A binder for this site had to cover a surface rich in phenylalanine, leucine and isoleucine while also accommodating the lysines and arginines that share it. Nonpolar side chains favor burial, whereas charged ones need water or a partner. The site, mostly helical with some loop residues, belongs to a Bacillota protein containing a glycosyltransferase subfamily 4-like N-terminal domain. Every structure and outcome here came from computation, and none from an assay.

The target sequence, possibly one domain of the full protein: MRIGIDARPLISESPSGIGIYLLEILRNLERNENTTYILYTNEPIRNQDPVLTGFEKRVVHGKIGTFTICFGLDKALKADKIDEFWGTEHMLPLFAHGVKKVLTVHDLALLINPKWGSRKNAIMQNIFCRLSCKRADKIIAVSEATKKDVVSLLSIDANKITAILNGGVQRVYNSL

The starting 65-residue minibinder: MFEEYEAEAARILGKITFLIMESEKIEEVEEEILELLKEFMNVDYPQELKDDIKKEFIKLIKELK

Modelled complex:
């Protein structure tokens, strides 16, 4: 099985909270000979965590990371024979047919309080997140509060959403 | 075959996104965006996905006014 992972949170050398979360997932993945993981970004990964030496990396060049993930990955995913894609930062490849889509949703602060970012960027992120949630086969919410927000603010079926419980992050991704 | 239709859909949506992000006032680019959305609806792609995308961009234009 071949799994593509949105690794944009690792483009920065100093990871954000989403980047730290992704590094913890990668450290704790149960590796087997039947599964290959490929890290997708629109720029080279600059994070230097040693775990990253164990993963294939694919740069699909694009100025806007959100646009690259949502619209720009389809050829690369097909060429890499990706069976399943993990959206780690609210975004999925919307036009990738035949790929199981798993989306992780973190904090929806921009949806709840748009004044915290540029208004245009906040609204664009909201739209692409909503579209990605609609296209997802499974949604992983980082908390019960996030799950409630996805249901109420984005009108997504609760049956597609699994909230991470205490100590469950690695367990959820390894059970995919 | 999918590559051609996927590339065309992605190009159109990228141009719409660029117009939105670069404009000072959405009214200045609204007509061009609506024409691009018409072009997007003609791409050979699942109708349900195209409808959803169109609805979200129309909502975005309204919210930016």
């Amino acid at each position: 099985m071949r799994i593509g992972i949105d690794a944009r949170p690792l483009i920065s050398e100093s990871p954000s909270g989403i980047g730290i979360y992704l590094l913890e997932i990668l450290r704790n993945l149960e590796r087997n000979e039947n599964t290959t993981y490929i890290l997708y970004t629109n720029e080279p990964i600059r994070n230097q965590d040693p775990v990253l030496t164990g993963f294939e990396k694919r740069v699909v060049h694009g100025k806007i990371g959100t646009f690259t993930i949502c619209f720009g990955l389809d050829k690369a995913l097909k060429a890499d024979k990706i069976d399943e894609f993990w959206g780690t930062e609210h975004m999925l490849p919307l036009f990738a047919h035949g790929v199981k889509k798993v989306l992780t949703v973190h904090d929806l602060a921009l949806l709840i309080n748009p004044k915290w970012g540029s208004r245009k960027n906040a609204i664009m992120q909201n739209i692409f997140c909503r579209l990605s949630c609609k296209r997802a086969d499974k949604i992983i919410a980082v908390s019960e509060a996030t799950k409630k927000d996805v249901v109420s603010l984005l009108s997504i079926d609760a049956n597609k959403i699994t909230a991470i419980l205490n100590g469950g992050v690695q367990r959820v991704y390894n059970s995919l | 075959m999918f590559e051609e239709y996927e590339a065309e859909a992605a190009r159109i949506l990228g141009k719409i996104t660029f117009l939105i992000m670069e404009s000072e006032k959405i009214e200045e680019v609204e007509e061009e965006i609506l024409e691009l959305l018409k072009e997007f609806m003609n791409v050979d792609y699942p109708q349900e996905l195209k409808d959803d995308i169109k609805k979200e961009f129309i909502k975005l234009i309204k919210e930016l006014k």

The starting design could not be placed on the target with confidence. Each variant was compared with the template, meaning the best design up to that point. Substitutions always refer to the binder.

The first variant, P46->E, ranked better. In the binder now modelled on the target, this loop glutamate formed a salt bridge with target R135. Proline offers no charge, so the new pairing plausibly helped locate the binder, although a more flexible loop may also have contributed. This became the template.

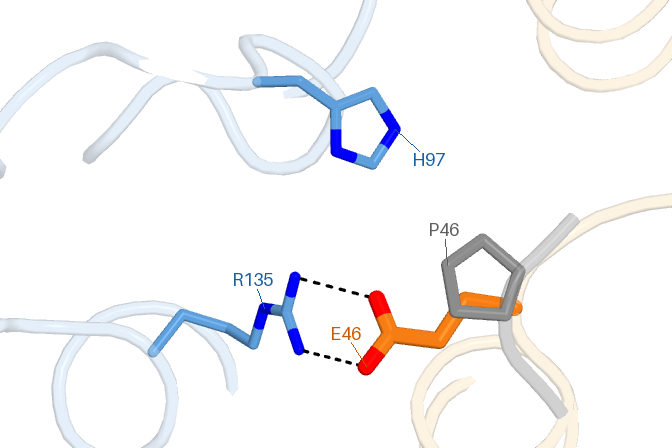
P46->E is shown with target H97 and R135, with the old side chain in gray, the new one in orange and target residues in blue. Throughout, dashed lines are the polar contacts of just the one model drawn; some don't hold up in repeat predictions, and the text doesn't count them.

E56->V, in helix 3, was computed to be unfavorable. The glutamate had lain against target I127 and L131 while forming a salt bridge with R130. Valine kept those nonpolar contacts and added target F128, which binder F57 also reached, but the salt bridge was gone. Binder S23 also lost its hydrogen bond to target K120, and binder I53 its contact with L131. The added packing apparently did not cover these losses, so E56 stayed.

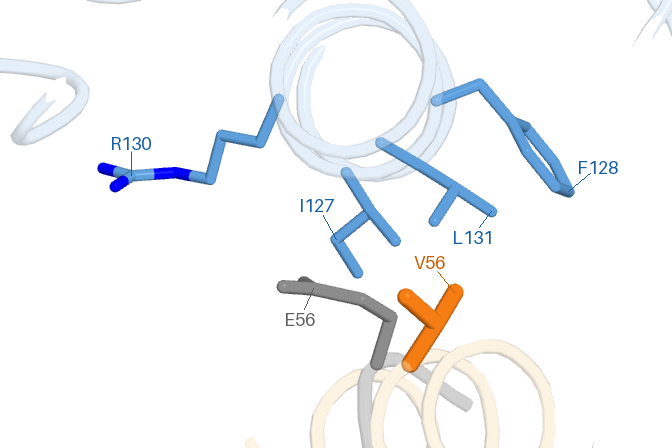
E56->V is shown with target I127, F128, R130 and L131.

With I20->D in helix 1, predicted binding was far weaker, and no reliable pose remained. The isoleucine had made a backbone hydrogen bond with target K120. Aspartate could in principle do the same, which suggests that the trouble lay in its side chain: a short, charged group with little helical propensity, placed near target M124. The template was unchanged.

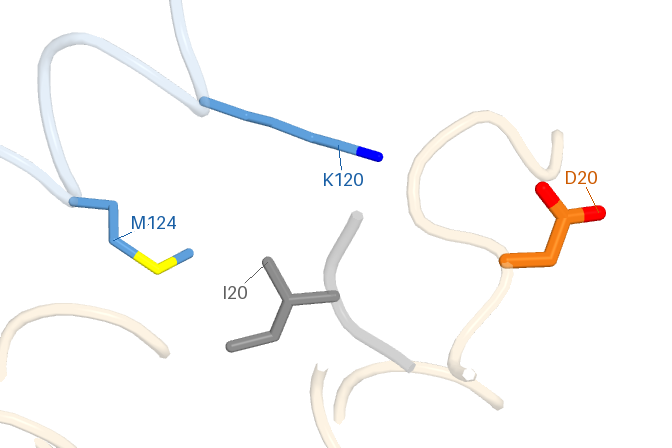
I20->D, laid onto the earlier design's pose, is shown with target K120 and M124.

K54->Y ranked better and was carried forward. Neither side chain at this helix 3 position touched the target consistently, so the contacts did not explain the gain.

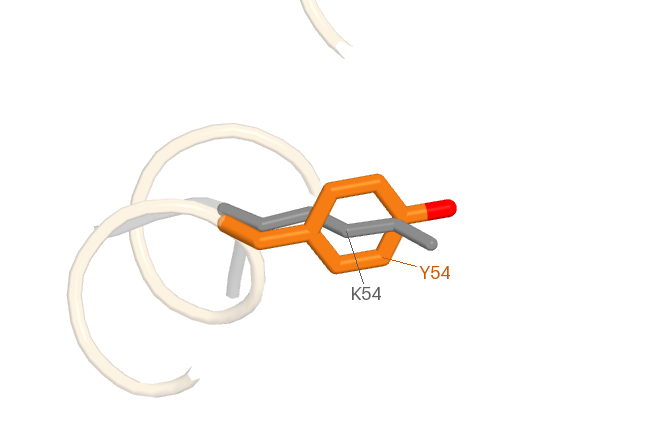
K54->Y is shown, with no target residue close enough to draw.

E56->R was predicted to diminish binding sharply, leaving the binder without a dependable placement. Arginine has a long nonpolar stem that might have covered target I127 and L131, but it put a positive charge where glutamate had paired with target R130. Repulsion was a likely contributor, and the substitution was dropped.

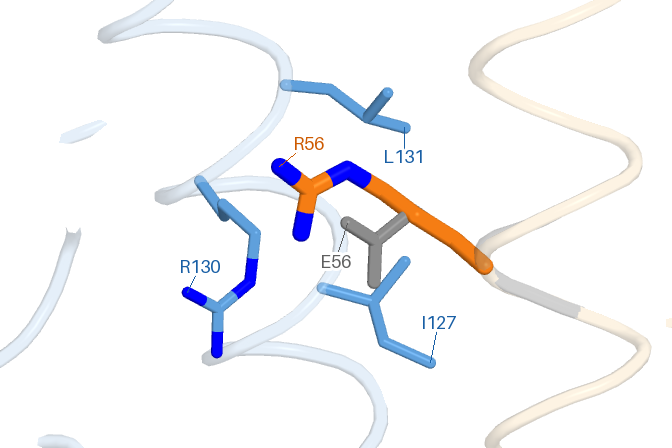
E56->R, laid onto the earlier design's pose, is shown with target I127, R130 and L131.

E56->L ranked far worse, also without a credible pose. Leucine suited target I127 and L131 chemically and carried no repelling charge, yet it had nothing to offer R130. Avoiding a positive charge was evidently not enough, and the glutamate remained.

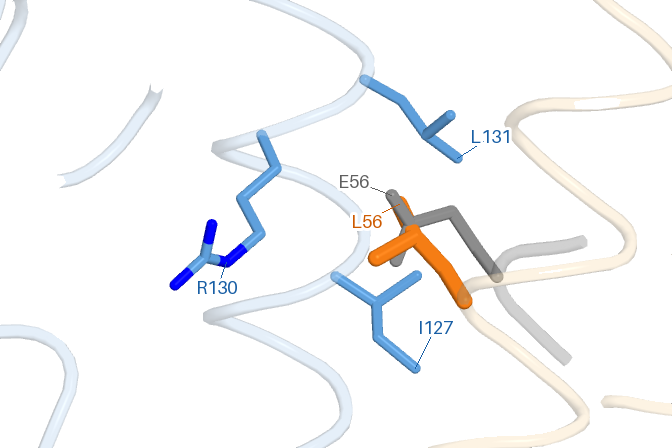
E56->L is shown with target I127, R130 and L131.

E56->F was computed to be strongly unfavorable, and the placement again became uncertain. An aromatic ring did not stand in for the glutamate's packing and salt bridge. Valine, arginine, leucine and phenylalanine all lacked the carboxylate, making the lost pairing with target R130 the simplest shared explanation. The template kept E56.

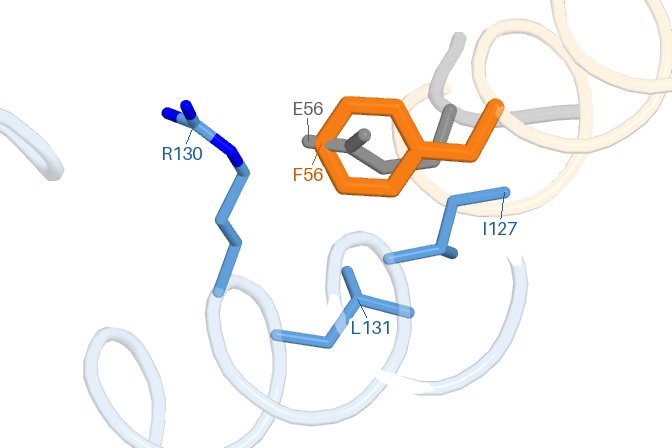
E56->F is shown with target I127, R130 and L131.

Predicted binding was stronger with L60->A, which entered the template. The leucine in helix 3 had touched target I123, M124 and I127, whereas alanine touched only I127. A smaller side chain may have let the helix settle more comfortably against the target, and alanine also favors helices.

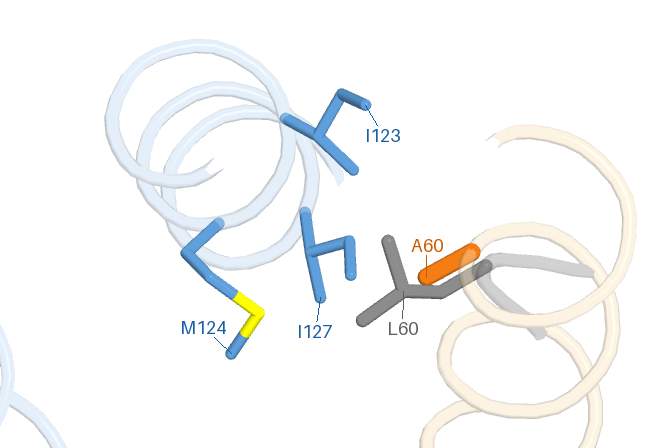
L60->A is shown with target I123, M124 and I127.

M21->F, in helix 1, left the ranking about where it was. Methionine had rested against target K120 and N121, and the ring extended that reach to I64 and M124. Meanwhile, binder E3 lost its packing and salt bridge with target K78, and binder S23 its hydrogen bond to K120. Gains and losses may have cancelled, and the variant was not adopted.

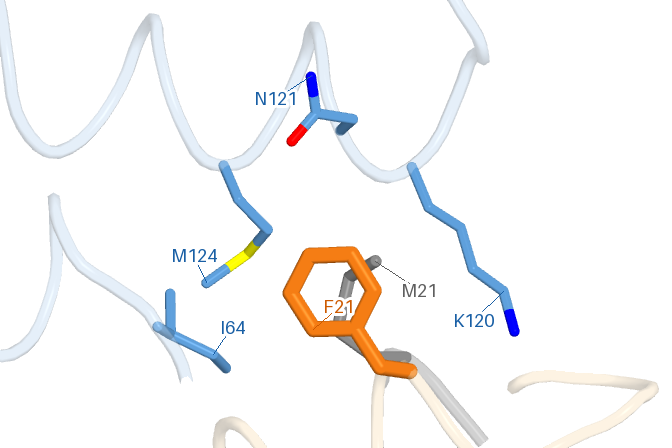
M21->F is shown with target I64, K120, N121 and M124.

The combination of Y45->W, E46->K, D52->P and F57->Y ranked far worse and yielded no trustworthy pose. In the template, binder Y45 had packed against target F95 and hydrogen-bonded to its backbone, E46 had paired with target R135, D52 with target K134, and F57 had touched target M124. Reversing the charge at 46, removing the hydroxyl at 45 and placing proline in helix 3 were all plausible liabilities, but none could be singled out. The whole set was discarded.

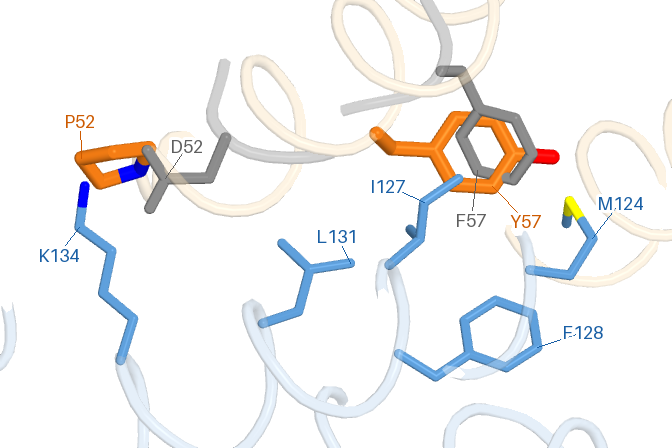
F57->Y and D52->P, laid onto the earlier design's pose, are shown with target M124, I127, F128, L131 and K134.

K25->N made no appreciable difference to predicted binding. This loop position had no lasting target contact with either residue. The hydrogen bond from binder S23 to target K120 disappeared at no evident cost, and the template retained K25.

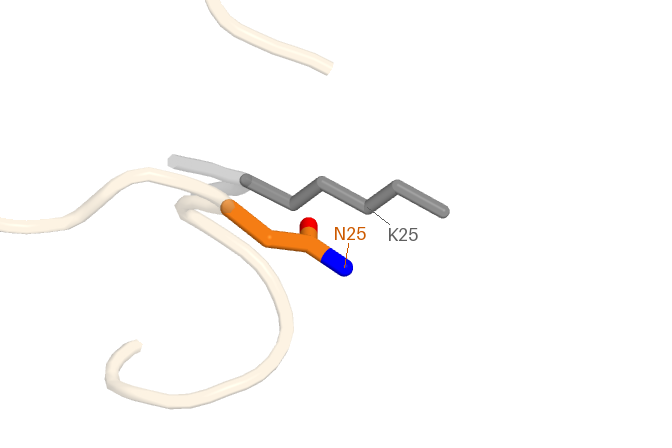
K25->N is shown, with no target residue close enough to draw.

Together, E8->M, M21->F and F57->Y were predicted to boost binding and became the new template. Position 8 in helix 1 made no stable contact before or after. F21 again added target I64 and M124, and Y57 reached F128 as well as M124, while the binder's E3 salt bridge and S23 hydrogen bond were lost. Broader nonpolar coverage may have helped, but M21->F alone had been neutral, and this variant did not separate the contributions.

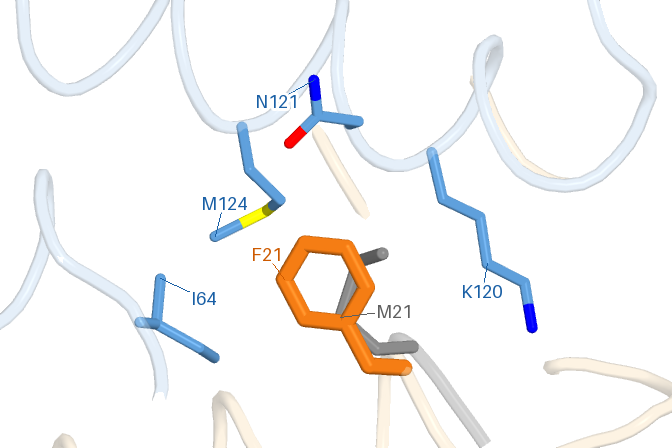
M21->F is shown with target I64, K120, N121 and M124.

The reversal Y57->F ranked worse. Both rings touched target M124 and F128, and the contact changes appeared in helix 1 instead. Binder L13 and T17 lost target F67, E6 moved from target D74 to H97, and E3 regained its salt bridge with K78. Tyrosine was therefore preferred in this background, perhaps through how the binder was seated, and it was retained.

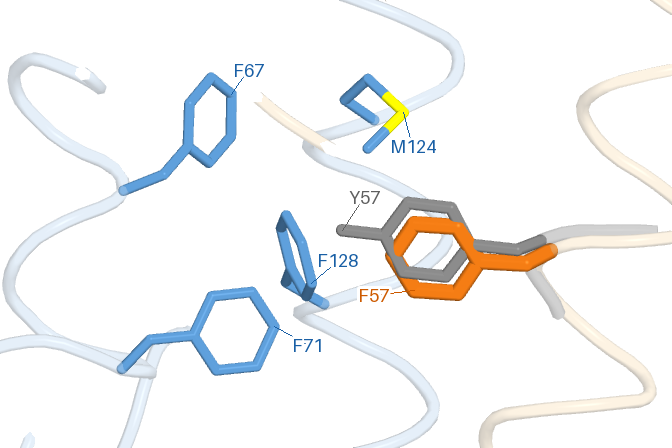
Y57->F is shown with target F67, F71, M124 and F128.

K25->N, applied to this newer template, again ranked about level. Neither lysine nor asparagine engaged the target steadily, consistent with a position outside the interface. It was not carried forward.

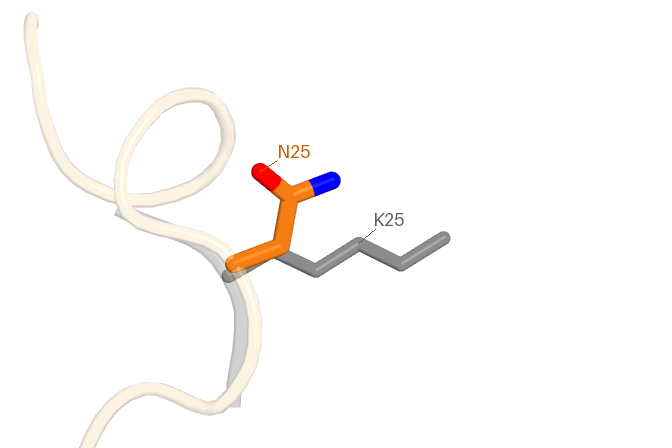
K25->N is shown, with no target residue near enough to appear.

The combination of I20->L, F40->L, Y54->K and Y57->F was computed to be favorable and was adopted. L20 preserved the isoleucine's backbone hydrogen bond with target K120 and its packing against M124. In helix 2, F40 had only grazed target F95, and L40 made no regular contact. Position 54 still had none, while the ring at 57 shifted from target M124 and F128 to I127.

Elsewhere, binder E6 left target D74 for packing on A96 and hydrogen bonds to the backbone of A96 and H97, while binder A10 lost target F71 and L13 lost F67. No single substitution could be credited. Since Y54 and Y57 had each been preferred in earlier single comparisons, their value seemed to depend on the surrounding sequence.

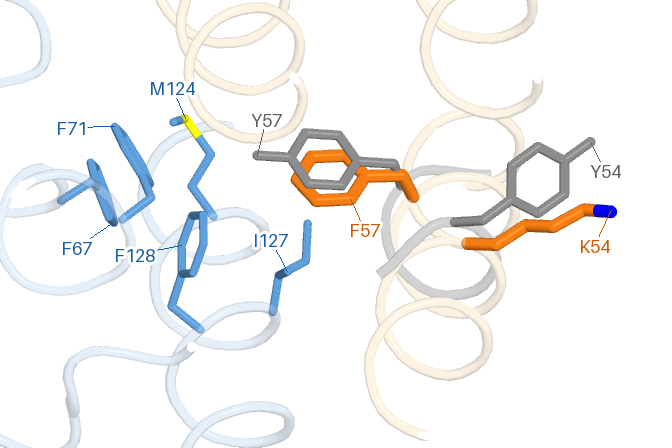
Y57->F and Y54->K are shown with target F67, F71, M124, I127 and F128.

That variant was the best overall, ranking far better than the start and with a confidently predicted interface. It carried E8->M, I20->L, M21->F, F40->L, P46->E and L60->A, with positions 54 and 57 back at their original residues.

The final sequence: MFEEYEAMAARILGKITFLLFESEKIEEVEEEILELLKELMNVDYEQELKDDIKKEFIKAIKELK

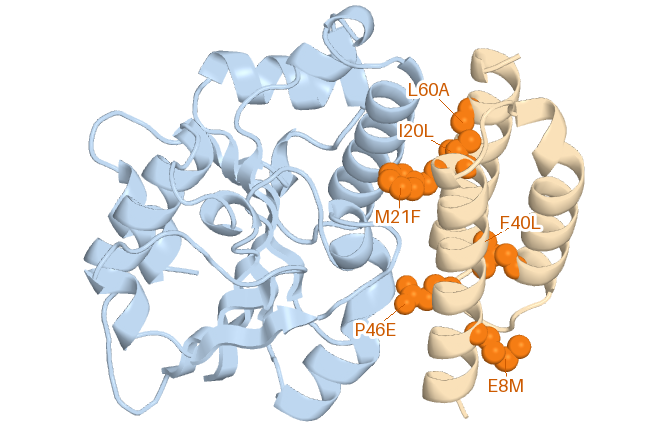
The whole final complex is shown with the target in pale blue, the binder in pale orange and side chains that differ from the start as orange spheres.

For this target, the predictions favored nonpolar packing anchored by acidic side chains. In the final model, binder A9, A10, L13 and Y45 covered target F95, while T17 met F67, F71, M124 and F128, and F21 met I64 and F67. Binder L49, I53, F57 and L64 extended the coverage across target L94, L131, I127 and I123. These packing roles were mostly observed in the models without being tested singly.

The clearest computed preferences were glutamate at binder 56 facing target R130, glutamate at 46 facing R135, an aliphatic residue at 20 beside M124, and a small one at 60. Position 57 accommodated either phenylalanine or tyrosine, depending on context. The predictions argued against nonpolar or basic replacements for E56, against aspartate at 20, and against assuming that a larger side chain or extra contacts would improve the design.